# Editing a minibinder against a phosphotyrosine phosphatase domain

The surface covered by this 90-residue minibinder combines a helix face with neighbouring loops bearing an exposed tryptophan and two prolines. It belongs to a phosphotyrosine protein phosphatase I domain-containing protein from Syntrophomonadaceae.

Target sequence: MKILLVCTGNTCRSPMAAAMLSKILQDKGADFEQYHIVSAGLAAGSGWPASPGAVYAMQLQGLDISGHRSQPLHQDLVEKADIILTMTATQREYMLDKYPDHMRKIDTLAGMAGEIGRDILDPFGMDAVKYVESASEIKRLMIRVADKLISRLDEQ

Starting binder: QELLDFFRETLKGFSLEQIQWYIVEFFIMIDPENIGAKFDKNKKELLIFDEDGEIIEIYYADDIKSKEEFIKILVEEAGYDEEELKFLLQ

In silico complex, binder last:
Amino acid sequence: MKILLVCTGNTCRSPMAAAMLSKILQDKGADFEQYHIVSAGLAAGSGWPASPGAVYAMQLQGLDISGHRSQPLHQDLVEKADIILTMTATQREYMLDKYPDHMRKIDTLAGMAGEIGRDILDPFGMDAVKYVESASEIKRLMIRVADKLISRLDEQ
Amino acid sequence: QELLDFFRETLKGFSLEQIQWYIVEFFIMIDPENIGAKFDKNKKELLIFDEDGEIIEIYYADDIKSKEEFIKILVEEAGYDEEELKFLLQ
């Protein structure tokens, strides 16, 4: 199962989301080899590390994303993904417009978690507290998303 | 201190261009109300601001040839702390 996490720059929210989903699946006892988690950005450069705020927020949870390097979203990532999760509704709308043939696998992170209409705060340009708040919200939603991913894979 | 040591180890694997962006973002995160510099990843430019938020200088990232040159710009023109920068980039 390939999960693609999408934000704008692929240096803040989506790298944090990817790391937290991996940890949550492990903590739930999922067969980690069955899940392939990647992230990309709608307006990302290639090869940039995660921002220091994202690194800090993950470090507080015992997660290390210092090895992350950004990538732009491209057609091949969309085609290979089984599930695509964006951080905001605006990002989802952009994805649906650009990739209409893939609409069924594109949702917001919050929408998949059952909280339709909730956007995840962009902490870019803000203090460390805002990065931690964004990470905590992603984690809370991702716990519910992980349960749905496990259930979906068990049905196959 | 453990966090500062962690960032210093992380920076050892970075190119000088990545260092410019990462260090500027680090100081924004610490004090977003007093931004002395920004880095534009798309243009690969280091932007220097005065206390009123006006751009006073723009450097192309590729024209900055060393960590020492980068530190000098941030300390002398953007008002950042020299000892903290030297600690992070040693």

All structures and binding effects here were computed predictions, with nothing measured. Each candidate was built from, and compared with, the best design so far, called the template.

## F6T/F26M/M29R

This candidate gave a large predicted loss, with no reliable placement on the target. In the starting binder, Phe6 on helix 1 had covered target Val55 and Gln59, while Phe26 and Met29 on helix 2 met Pro52 and Ala128, respectively. Removing two rings and adding a charge probably suited these largely nonpolar contacts poorly.

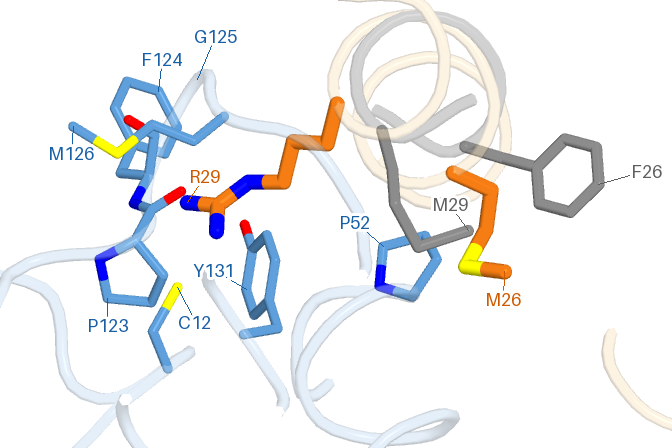
M29R and F26M overlaid on the template pose near target Pro52, Phe124 and Tyr131, with old side chains gray, new ones orange and target residues blue. Only one of the repeated predictions is pictured each time, with dashes for its possible hydrogen bonds; only those that persist from model to model count as bonds in the text.

## F14D/Y22W/F26Q

Predicted affinity fell sharply, and the binding mode became uncertain. The binder's loop residue Phe14 had rested on target Pro49, and helix 2 residues Tyr22 and Phe26 on Pro52. Aromatic faces pair well with proline rings, which Asp and Gln cannot imitate; Trp may have been too bulky.

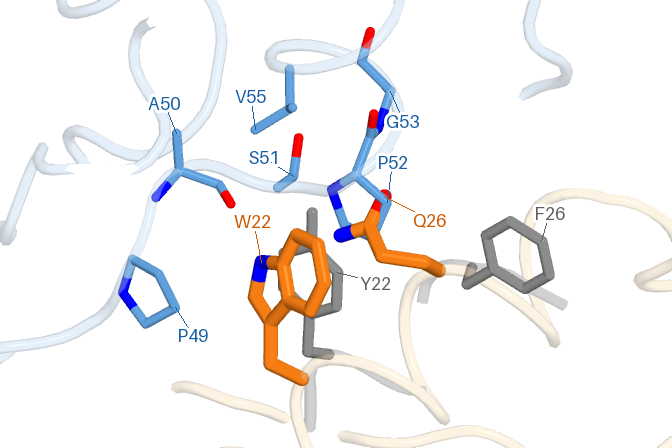
Y22W and F26Q overlaid on the template pose near target Pro52 and Val55.

## F6K/E25M/K41Y

The calculation strongly disfavored this set and found no convincing complex. Binder Lys6 put a charge where a ring had met target Val55. Helix 2's Glu25 had touched target Pro52 and Phe124, and the loop residue Lys41 had touched Trp48. No single edit could be blamed.

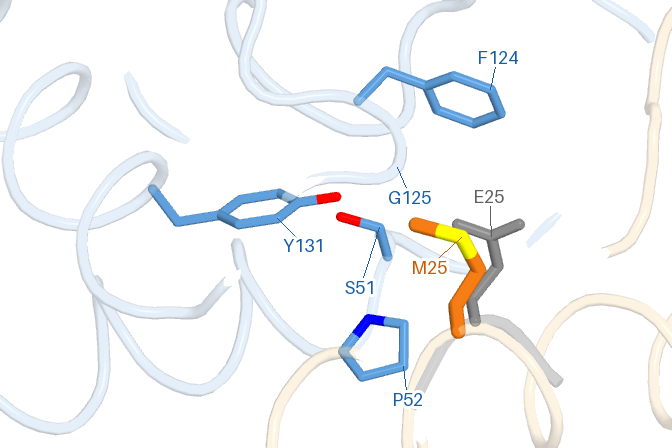
E25M near target Pro52 and Phe124.

## E17L/Y22F/K41Y

These edits were expected to help, and the candidate became the template. Binder Leu17, on helix 2, and Tyr41 kept their predecessors' contact with target Trp48, plausibly offering its indole better nonpolar partners. Phe22, lacking tyrosine's hydroxyl, reached Val55 as well as Pro52. Binder Phe14 picked up Arg69, although Met29 lost a backbone hydrogen bond to Ala128.

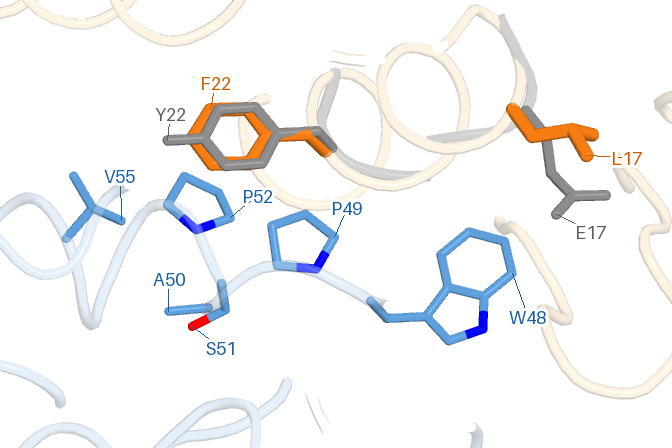
Y22F and E17L near target Trp48, Pro52 and Val55.

## F26I/M29V/F39W

A large predicted loss followed, without a dependable pose. Binder Phe26 had contacted target Pro52, and Met29 had spanned Asp127, Ala128 and Tyr131. The shorter, beta-branched replacements may have lacked reach and weakened helix 2. On strand 1, Trp39 also enlarged a side chain bordering target Trp48.

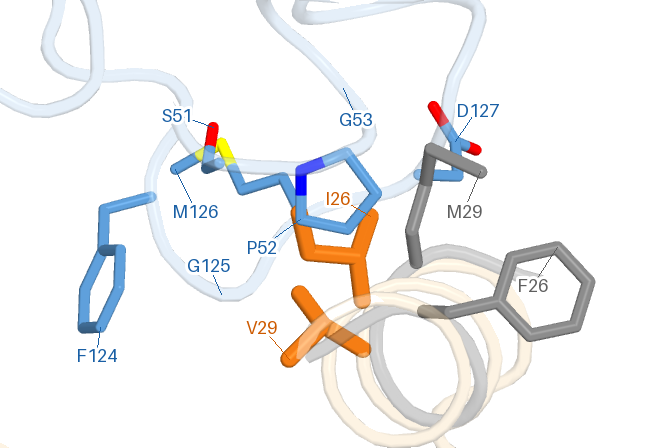
M29V and F26I overlaid on the template pose near target Pro52, Gly125 and Asp127.

## Q1S/F6H/W21P

This combination was predicted to be very harmful, leaving the docking unresolved. The binder's terminal Gln1 had no lasting target contact, but His6 made the partner of target Val55 more polar. Proline replaced helix 2's Trp21, which had spread across target Thr11 and Trp48 through Ser51.

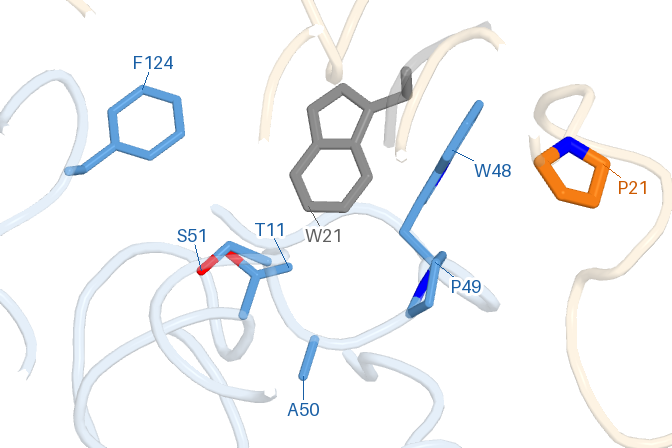
W21P overlaid on the template pose near target Thr11, Trp48 and Pro49.

## F14D/W21V/P32H

Predicted affinity dropped steeply, and no trustworthy pose emerged. Binder Asp14 might have paired with target Arg69, but sacrificed the ring against Pro49. Val21 shrank the side chain beside target Trp48, and His32 replaced a loop proline touching Asp127. The shared F14D edit cast suspicion on losing that ring.

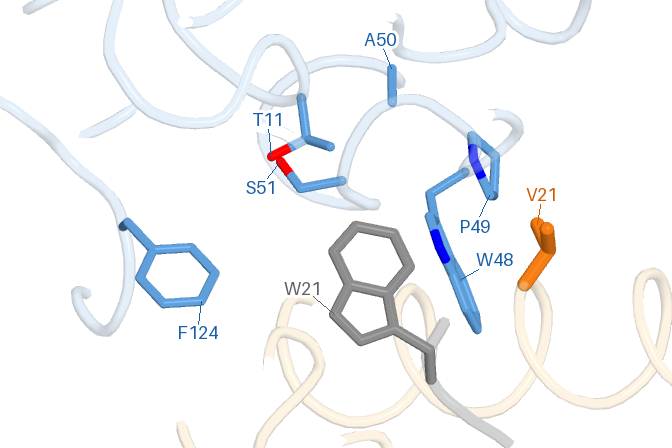
W21V overlaid on the template pose near target Thr11, Trp48 and Pro49.

## G13K/F14Y/Q18E

The calculation favored this candidate, making it the new template. At the end of binder helix 1, Gly13 had only grazed target Arg69; Lys13 formed a salt bridge with Asp64 and a hydrogen bond to Ser66. Tyr14 retained Pro49 and Arg69 while hydrogen bonding to the Ser66 backbone. On helix 2, Glu18 traded glutamine's hydrogen bond to the Gly47 backbone for a salt bridge with Arg69. Complementary charges and the added hydroxyl probably contributed together.

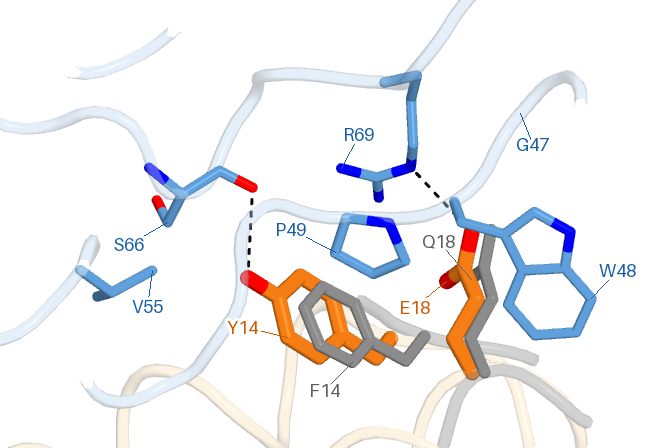
Q18E and F14Y near target Pro49, Ser66 and Arg69.

## T10V/W21P/F70L

These edits were expected to hurt badly, and the complex could not be modelled reliably. Binder Thr10, on helix 1, had brushed target Val55 and Ser66, while helix 3's Phe70 made no persistent target contact. Losing Trp21's broad footprint was one possible cause, and disturbing the binder's own fold another.

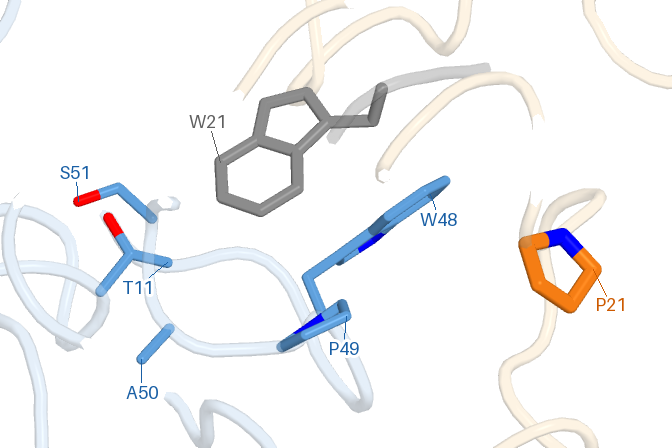
W21P overlaid on the template pose near target Trp48, Pro49 and Ser51.

## Y14K/L17Q/E18D

The predicted loss was large. Binder Lys14 kept the hydrogen bond to target Ser66 but gave up Pro49 and placed a positive charge near Arg69, probably causing repulsion. Gln17 offered Trp48 a more polar partner, and Phe22 lost Val55. Asp18 preserved the Arg69 salt bridge, making it a less obvious culprit.

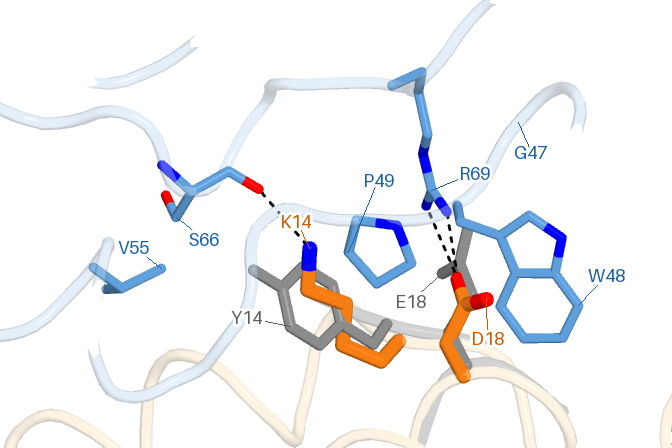
E18D and Y14K near target Pro49, Ser66 and Arg69.

## F22I/E25I/Y41F

Predicted affinity fell a long way, with no well-defined pose. Binder Phe22 had bridged target Pro52 and Val55, Glu25 had met Pro52 and Phe124, and Tyr41 had touched Gly45 and Trp48. The replacements were all nonpolar, suggesting that shape or the lost polar groups mattered more than greasiness.

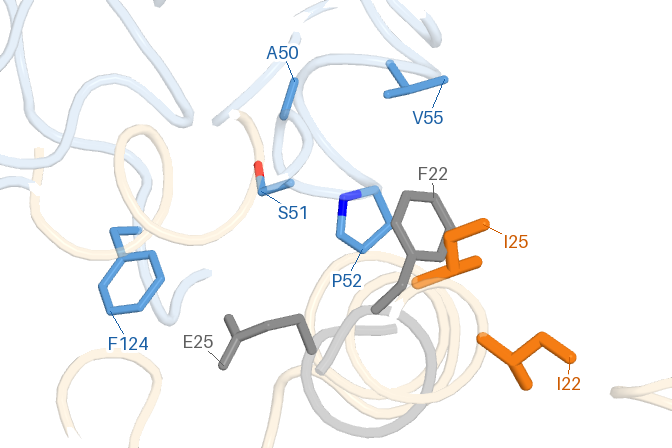
F22I and E25I overlaid on the template pose near target Pro52, Val55 and Phe124.

## T10Y/E18D/W21N

This set was heavily disfavored by the calculation, and its placement was doubtful. Binder Tyr10 added bulk near target Val55 and Ser66, Asp18 shortened Arg69's partner, and Asn21 put a small polar group where tryptophan had covered Trp48 and Pro49. Their effects could not be separated.

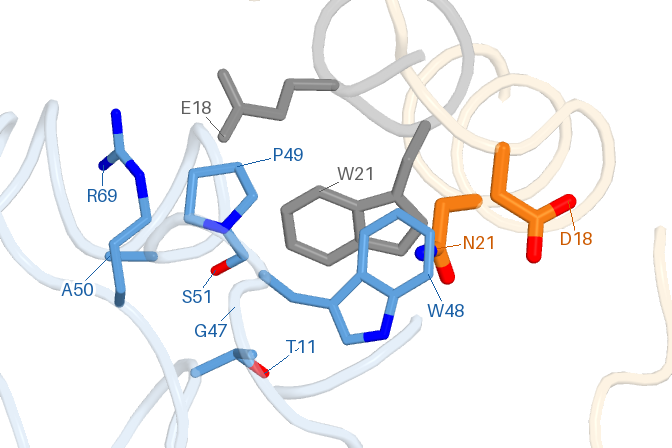
W21N and E18D near target Trp48, Pro49 and Arg69.

## F7M/W21P/F49L

Predicted affinity rose, and this candidate became the template. On binder helix 1, Phe7 had touched target Pro52, Val55 and Tyr56; Met7 kept only Pro52. Pro21 retained just Trp48, and position 49 on strand 2 had no stable target contact before or after.

Meanwhile, binder Phe6 gained target Tyr56, Tyr14 settled against Ser66, and Phe22 gained Ser51, though Tyr41 lost Gly45. The smaller side chains may have let the binder reseat, but the contacts did not fully explain the gain. W21P had also appeared in two unfavorable candidates, so its effect seemed to depend on the accompanying edits.

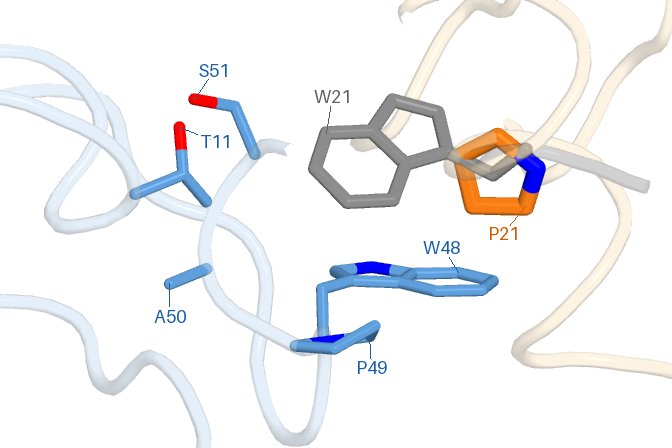
W21P near target Thr11, Trp48 and Pro49.

## S15T/K44E/E51D

This candidate was predicted to be strongly harmful. Binder loop positions 15 and 51 made no consistent target contact either way, and Glu44 on strand 2 still touched target Trp48, though without lysine's potential for a cation–π interaction. Elsewhere, binder Lys13 lost its bonds to Asp64 and Ser66, and Tyr14 its hydrogen bond to Ser66. New contacts from binder Leu3 to Ala128, and from Thr10 and Leu11 to Pro52, apparently did not compensate.

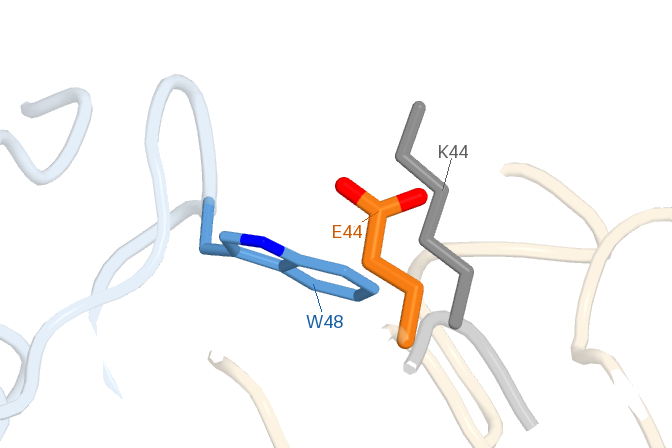
K44E beside target Trp48.

## F6W/E25I/Y41W

The result was a large predicted loss and an uncertain binding mode. Binder Phe6 had fitted against target Val55, Tyr56 and Gln59, while Tyr41 had met Trp48 and Phe124 and made a backbone hydrogen bond to Trp48. Tryptophans may have crowded both sites, and Ile25 again replaced the glutamate beside Pro52 and Phe124.

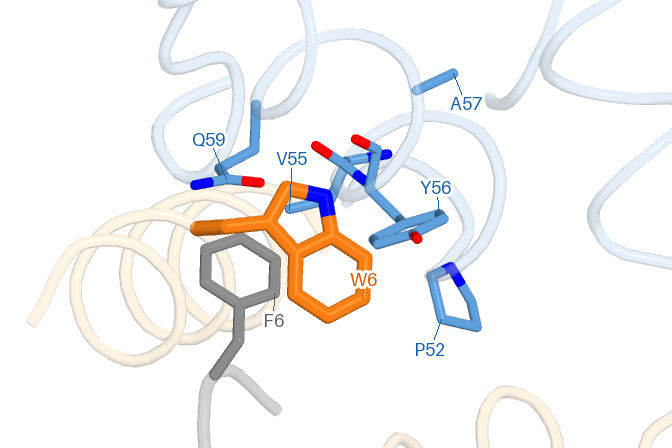
F6W overlaid on the template pose near target Val55, Tyr56 and Gln59.

## What the target wants from a binder

The best design carried F7M/G13K/F14Y/E17L/Q18E/W21P/Y22F/K41Y/F49L. It was predicted to bind far better than the start, with a confidently modelled interface.

Final binder: QELLDFMRETLKKYSLLEIQPFIVEFFIMIDPENIGAKFDYNKKELLILDEDGEIIEIYYADDIKSKEEFIKILVEEAGYDEEELKFLLQ

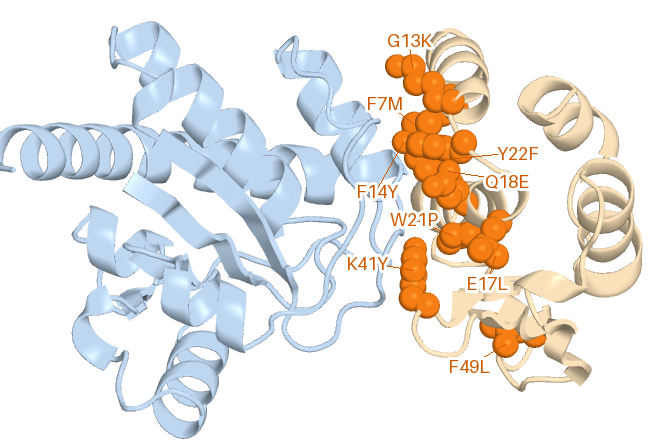
The final complex, with the target pale blue, the binder pale orange and side chains changed from the start as orange spheres.

Because edits always came in groups, individual preferences remained inferences. The predictions favored surrounding target Trp48 with binder Leu17, Phe39, Tyr41 and Lys44, with Pro21 acceptable in the final context. Along target Pro52, Val55 and Tyr56, they favored phenylalanines at binder positions 6, 22 and 26, alongside Met7. Glu25 beside target Phe124 and the flexible Met29 against Ala128 and Tyr131 completed that side.

At the polar edge, the predictions favored binder Lys13 for target Asp64, Glu18 for Arg69, and Tyr14 to cover Pro49 while hydrogen bonding to Ser66. They argued against a charge at binder position 14, beta-branched replacements at 22, 25, 26 or 29, and any of the tested substitutes for Phe6, whether smaller, more polar or bulkier.